Client: My target is hydroxyacylglutathione hydrolase GloC: MITLDAYTGHVSPGSNPQQRAVPGARIVKMSVGQMDNNAYLVQDTATGSSLLIDAANEPERLLELIGQQAAGRLELIITTHQHADHWFGLEKVVAGTSAATAAHELDAEPLPVTPDRLLAEGDTVQVGELTLGAVHLRGHTPGSVALVLTDGAGQVHLFTGDSLFPGGVGRTTTPADFDSLYGDVTTKLFDRFPDETIVYPGHGDDTTLGAERPHLGEWRERGW

The starting binder is a nanobody: EVQLVESGGGLVQPGGSLRLSCAASGVTSSSSLMGWFRQAPGKGREFVATHFRTDDDGRTNYADSVKGRFTISRDNAGNSVYLQMNSLRAEDTAVYYCLFIPLDSRRPPGHDEYWGQGTQVTVSS

This is the structural model for those sequences.
Amino acid sequence: MITLDAYTGHVSPGSNPQQRAVPGARIVKMSVGQMDNNAYLVQDTATGSSLLIDAANEPERLLELIGQQAAGRLELIITTHQHADHWFGLEKVVAGTSAATAAHELDAEPLPVTPDRLLAEGDTVQVGELTLGAVHLRGHTPGSVALVLTDGAGQVHLFTGDSLFPGGVGRTTTPADFDSLYGDVTTKLFDRFPDETIVYPGHGDDTTLGAERPHLGEWRERGW
Amino acid sequence: EVQLVESGGGLVQPGGSLRLSCAASGVTSSSSLMGWFRQAPGKGREFVATHFRTDDDGRTNYADSVKGRFTISRDNAGNSVYLQMNSLRAEDTAVYYCLFIPLDSRRPPGHDEYWGQGTQVTVSS
């Protein structure tokens, strides 16, 4: 039985998952594997219908969490991008659930399962009464996506995979990839959403757009 | 530049053995994940085995389909990874790719990953 701790936004390898309730939804954050990958269970509180963002590792722990918390109502597993540390557990979690899978077309080929649904810029996914929007962010990988949840009070929650972290955008290999990622992150996230927007990254601690927005110039000059 | 050199693939009869090797160069990290994935025609990349080395220990993970038949290991320097494949079956036929993910806390989160060019393993009578 997995113990769920009160939410601080700071999880680490081996720690208990943390949960928070927001209007209309429950968000569970869990660090899986020794690379400190964050998996998120997002649940519609009205129906219990749930999705998982990044079945990254420790599939037995993920399946235990899903069985305990979603009870057969896991509808969708979204892979944010093609890097293997975000899908080590995907095949086993798919085999142990009835969930459909989704990812962006440009990151689909290397995945261990063919996605049931290909996501594109502006697509939405429905989980119970929740609607999450997809935002295509290019540069860390060709097909990285962020997921946008607006809760019942109007608070925005961004699940950014490895495209945006406290202190910077995700790692890129060339200056052109950095320019692409920085451009997408600024125009599609920072320009669209307010300062109080919460960011849930693929590794490490949460942040807000407001905490990071003053540093955008520094990031551009730094080149990372 | 990080480069991966794979070797050891080939044609083998069912029940036979092969040993794959992958050497990473251009790296300075003391902690890393290395592993093997495979891709059969018309399928996605399938996890085979990983070896995760940190300052504390080395840990291995295996796909259920290969447990007991395949063994992953690393050299003492940690820059080479090996896959000993025993009791090979037709279903093991695939291109095998080496994966290398160096860990470096001095860089932004969202680590890069490097893949080898792939080495063909064919199990056929």

Where does it sit?

Consultant: Its framework covers target Trp87 and Phe88, while CDR3 stretches from target Met35 and His83 to Phe165, Arg171 and Trp224. Numbering is sequential along each chain, not an antibody scheme. All structures and binding effects here are computed predictions, not laboratory measurements.

Client: What does P109N do in CDR3?

Consultant: It scores above the start and becomes the parent sequence. Asparagine keeps proline's contact with target Phe165 and adds hydrogen bonds to the backbones of Val169 and Arg171. The backbone NH that proline lacks may enable this pairing.

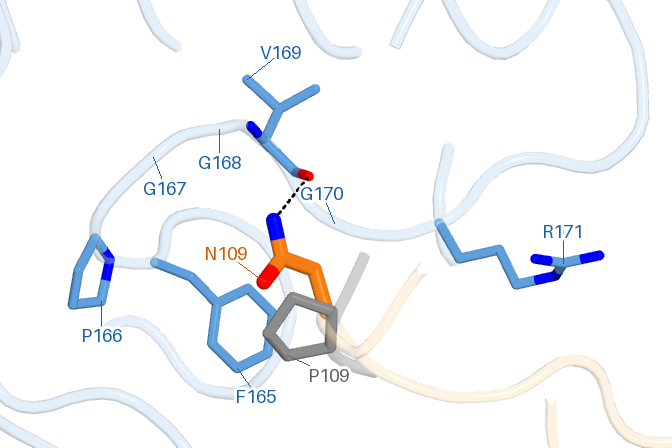
P109N beside target Phe165, Val169 and Arg171, with the old side chain gray, the new orange and the target blue. The close-ups each come from a single predicted structure, whose polar contacts are dashed; the description keeps to bonds found in a majority of the models.

Client: And R107Y+G110I+D112E?

Consultant: This mutant scores far below the parent sequence. Tyr107 still meets target Arg171 and Trp224, and Glu112 retains the Arg171 salt bridge. Ile110 presses against target Phe165, Gly170 and Arg171, so crowding is plausible, though no edit is isolated.

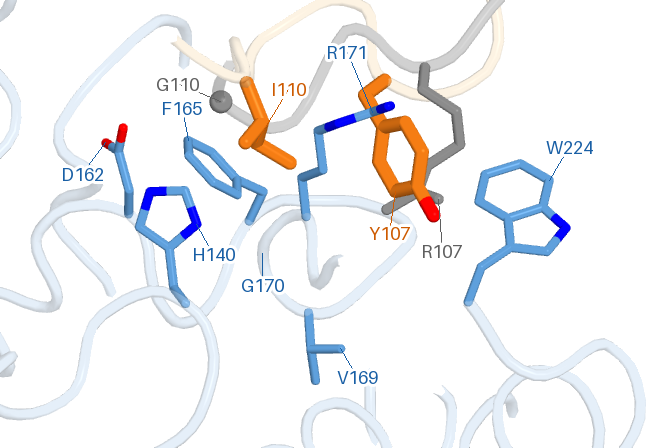
R107Y+G110I near target Phe165, Arg171 and Trp224.

Client: What about L33M+F52S+I101L, spanning all three CDRs?

Consultant: It is predicted to be very harmful. Met33 stays against target Met35 and Phe88, Leu101 against Met35, and Ser52 gains a hydrogen bond to target Gln34. These contacts don't explain the drop.

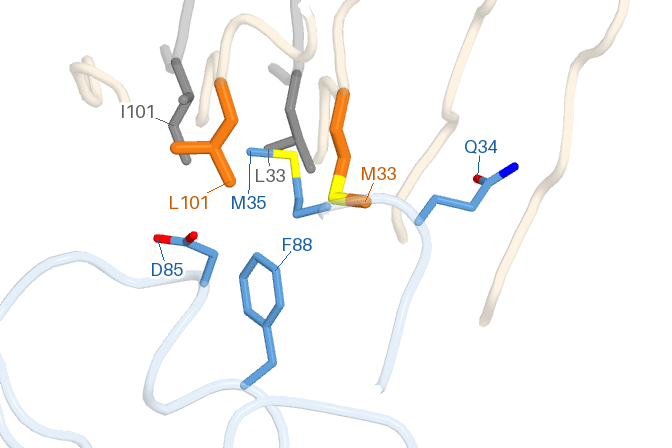
L33M+I101L beside target Met35 and Phe88.

Client: How does R59D+G110M+E113H fare?

Consultant: It is predicted to be strongly deleterious. His113 replaces a like-charge pairing with a hydrogen bond to target Asp85, but Asp59 nearly loses target Gln34. Met110 puts bulk against target Arg171, whose salt bridge to binder Asp104 disappears. The blame could be shared.

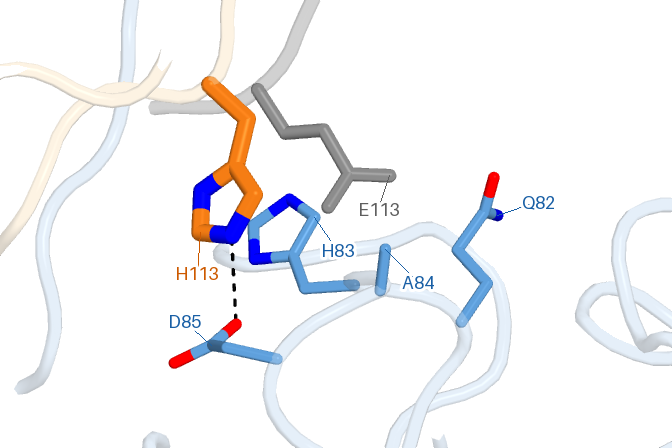
E113H near target His83, Ala84 and Asp85.

Client: What happens with D112L alone?

Consultant: It is predicted to be beneficial and is carried forward. Leucine gives up the salt bridge to target Arg171 but lies against that residue and Thr172. Arginine has a hydrocarbon stem, so nonpolar contact may suit this spot better than a charge that must shed water.

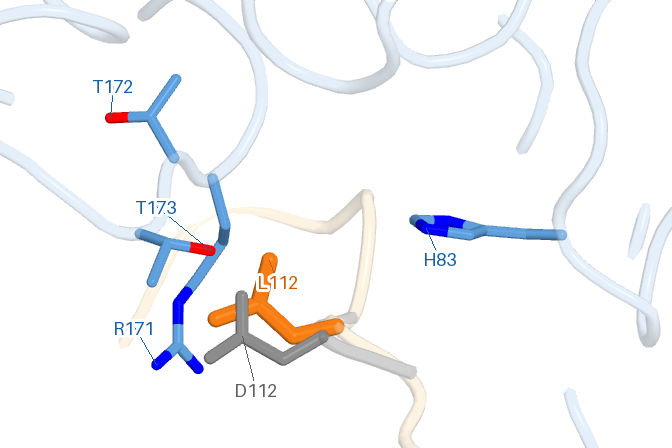
D112L beside target Arg171 and Thr172.

Client: And F52Y+H111Y+E113S?

Consultant: This mutant scores above the parent sequence and replaces it. In CDR2, Tyr52 adds a hydrogen bond to target Gln34's backbone and contact with Met35. Tyr111 reaches beyond target Met35 to Asp85 and His203. Ser113 keeps the bond to target Ala84's backbone while removing a negative charge near Asp85. Any of these could contribute.

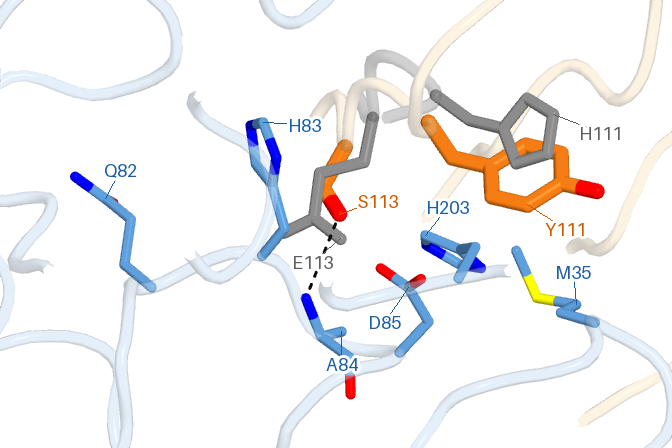
H111Y+E113S among target Met35, Ala84, Asp85 and His203.

Client: What comes of S29T+G58D+L103I+S105R?

Consultant: The set is predicted to be advantageous, and all four edits join the parent sequence. The contacts offer no clear reason: positions 29 and 58 have no lasting partner, Ile103 loses leucine's contact with target Met35, and Arg105 only grazes target Gln34.

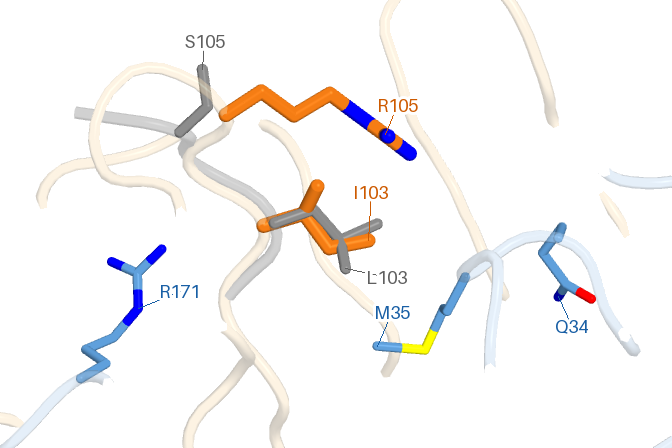
L103I+S105R with target Gln34, Met35 and Arg171.

Client: How about I101L+R107F+N109G+Y111E?

Consultant: It is predicted to be severely damaging. Gly109 loses asparagine's bonds to target Val169 and Arg171, Leu101 withdraws from target Met35, and Glu111 no longer reaches target His203. Binder Asp104 and Gly110 also lose backbone bonds to target Arg171, suggesting that the loop loosens broadly.

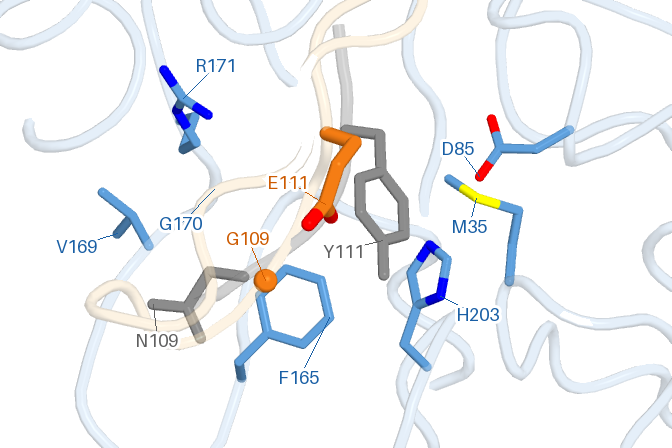
Y111E+N109G near target Met35, Val169, Arg171 and His203.

Client: And L99F+R107M+N109S?

Consultant: It scores far below the parent sequence. There, Leu99 meets target Ala84 and Phe88, while Arg107 and Asn109 bond to target Arg171. The mutant cannot be placed reliably on the target, so its new contacts are unknown.

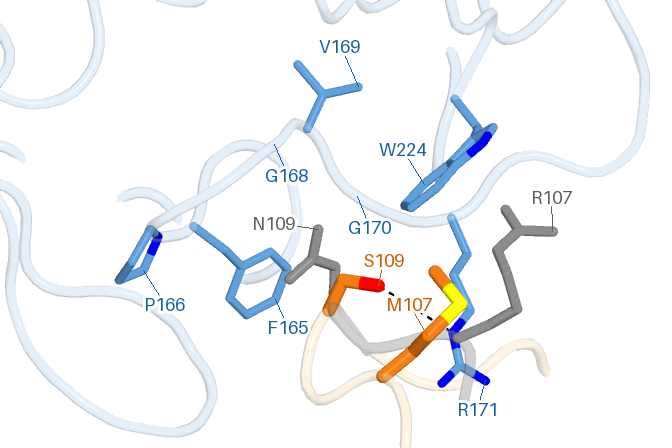
N109S+R107M with target Phe165, Arg171 and Trp224.

Client: What does R105Y change?

Consultant: It is predicted to be neutral, so Arg105 stays. Arginine only brushes target Gln34, and tyrosine finds no steady partner, which fits a peripheral position. Backbone bonds from neighbouring binder residues to target Arg171 vanish without evident cost.

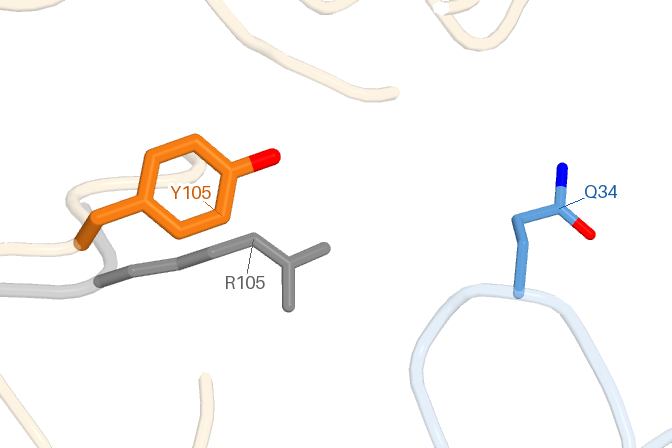
R105Y with target Gln34.

Client: And I101N?

Consultant: That edit is predicted to be highly deleterious. Asparagine still touches target Met35, but a polar amide probably makes a poor partner for a nonpolar methionine. As the only edit, it shows that this position matters.

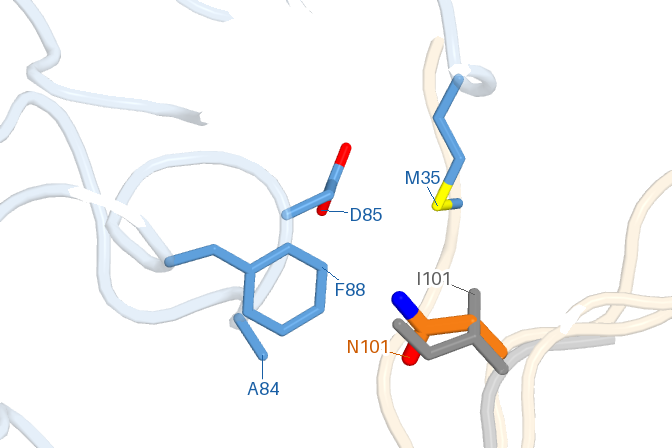
I101N near target Met35 and Phe88.

Client: What is the effect of D104Q?

Consultant: It is predicted to be tolerated, without displacing the parent sequence. Aspartate bonds to target Arg171 through its backbone, and glutamine also hydrogen-bonds there, so the negative charge seems dispensable.

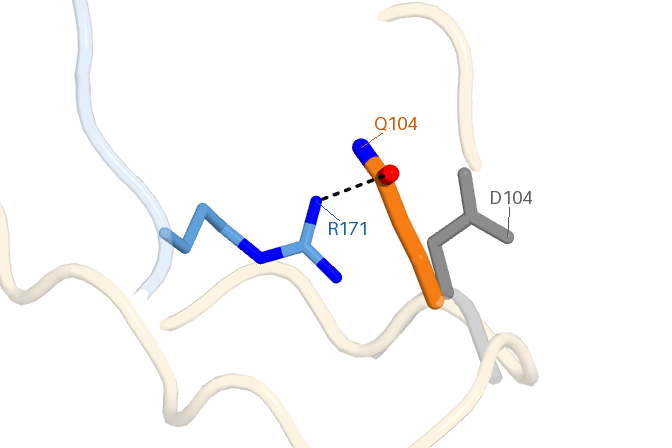
D104Q beside target Arg171.

Client: How does L112Q compare?

Consultant: It scores about level with the parent sequence, which keeps Leu112. Glutamine still lies along target Arg171, bonds to its backbone and reaches Thr173. Since a polar residue serves too, the earlier gain may owe more to removing aspartate than to hydrophobicity.

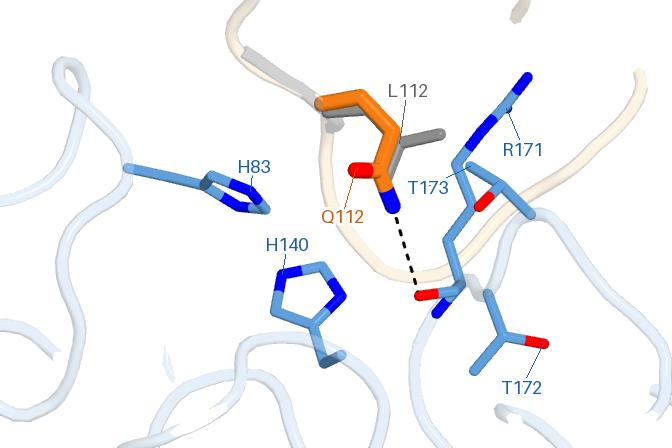
L112Q beside target Arg171 and Thr173.

Client: What about N109P+Y111H+L112Y+S113E?

Consultant: It is predicted to be very harmful. Three edits restore starting residues: Pro109 forfeits the bonds to target Val169 and Arg171, His111 loses target His203, and Glu113 again brings an acid near target Asp85. Meanwhile, Tyr112 trades target Arg171 for His83 and Thr173. Their separate costs are unknown.

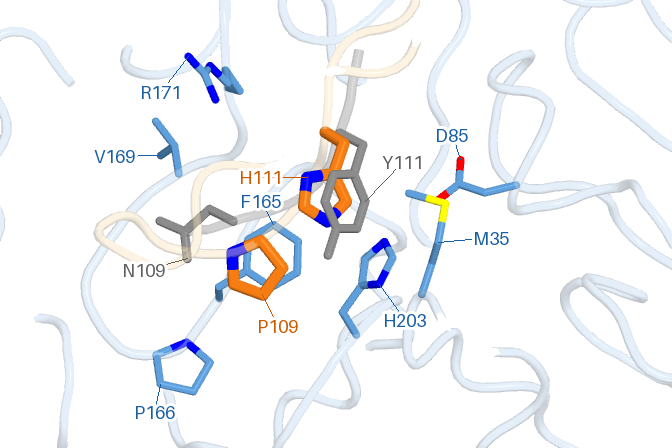
Y111H+N109P near target Met35, Phe165, Arg171 and His203.

Client: And D104E?

Consultant: It is predicted to be harmless but no improvement, so Asp104 remains. The longer acid swaps a backbone hydrogen bond for a salt bridge with target Arg171. Pairing that charge apparently earns little.

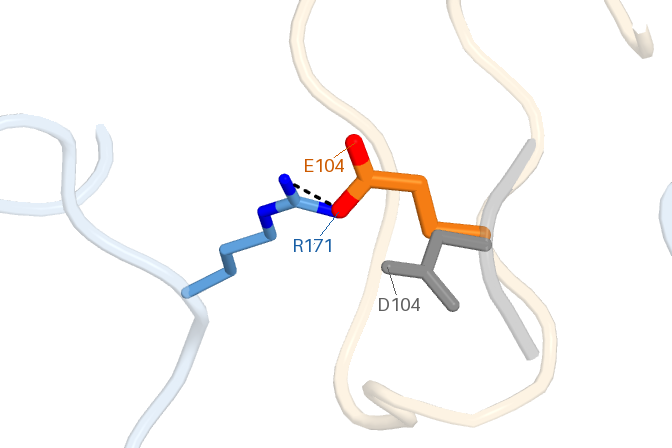
D104E beside target Arg171.

Client: How does I101V+N109W+S113F do?

Consultant: It scores far below the parent sequence. Trp109 reaches target Arg222 and Trp224 but loses the Val169 bond, Phe113 drops the bond to target Ala84, and the shorter Val101 scarcely meets target Met35. Binder Leu99 and Trp115 also leave target Phe88 and Trp87, respectively, so added bulk may unseat the nanobody.

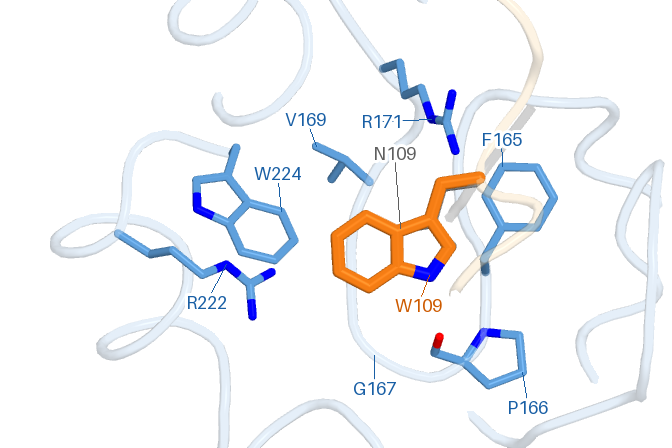
N109W among target Phe165, Pro166, Arg222 and Trp224.

Client: Which design is best overall?

Consultant: The one carrying S29T+F52Y+G58D+L103I+S105R+P109N+H111Y+D112L+E113S, which scores far above the start and has a confidently predicted interface: EVQLVESGGGLVQPGGSLRLSCAASGVTTSSSLMGWFRQAPGKGREFVATHYRTDDDDRTNYADSVKGRFTISRDNAGNSVYLQMNSLRAEDTAVYYCLFIPIDRRRPNGYLSYWGQGTQVTVSS

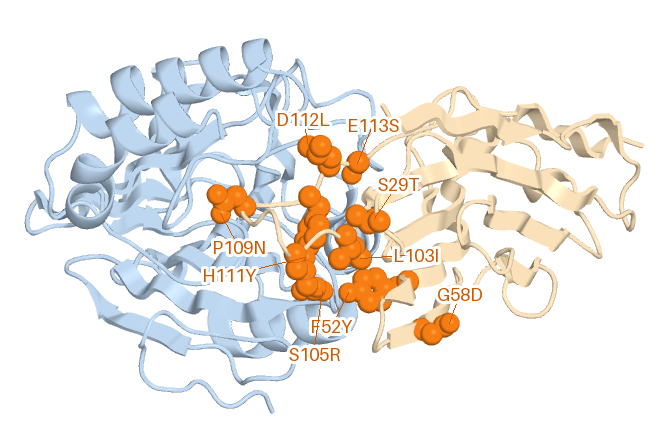
The whole final complex, with the target pale blue, the binder pale orange and side chains that differ from the start as orange spheres.

Client: So what does this target want from a binder?

Consultant: The predictions favor nonpolar cover for target Met35, Trp87 and Phe88, supplied by binder Leu33, Phe37, Leu99, Ile101 and Trp115, with the clearest evidence for Ile101. Framework Arg45 and Asp64 form salt bridges to target Glu109 and Lys92, though no mutant tests them.

They also favor hydrogen bonds to the target's backbone, especially from the compact amide residue Asn109, and an uncharged leucine or glutamine at binder position 112. Aromatic Tyr52 and Tyr111 with small, polar Ser113 are favored as a group. Binder positions 104 and 105 accept the substitutions tried.

The predictions argue against a polar replacement for Ile101 and show no reward for chasing salt bridges to target Arg171. Bulk at binder Gly110 or Ser113 and replacing Arg107 also look risky, although that evidence comes only from combined edits.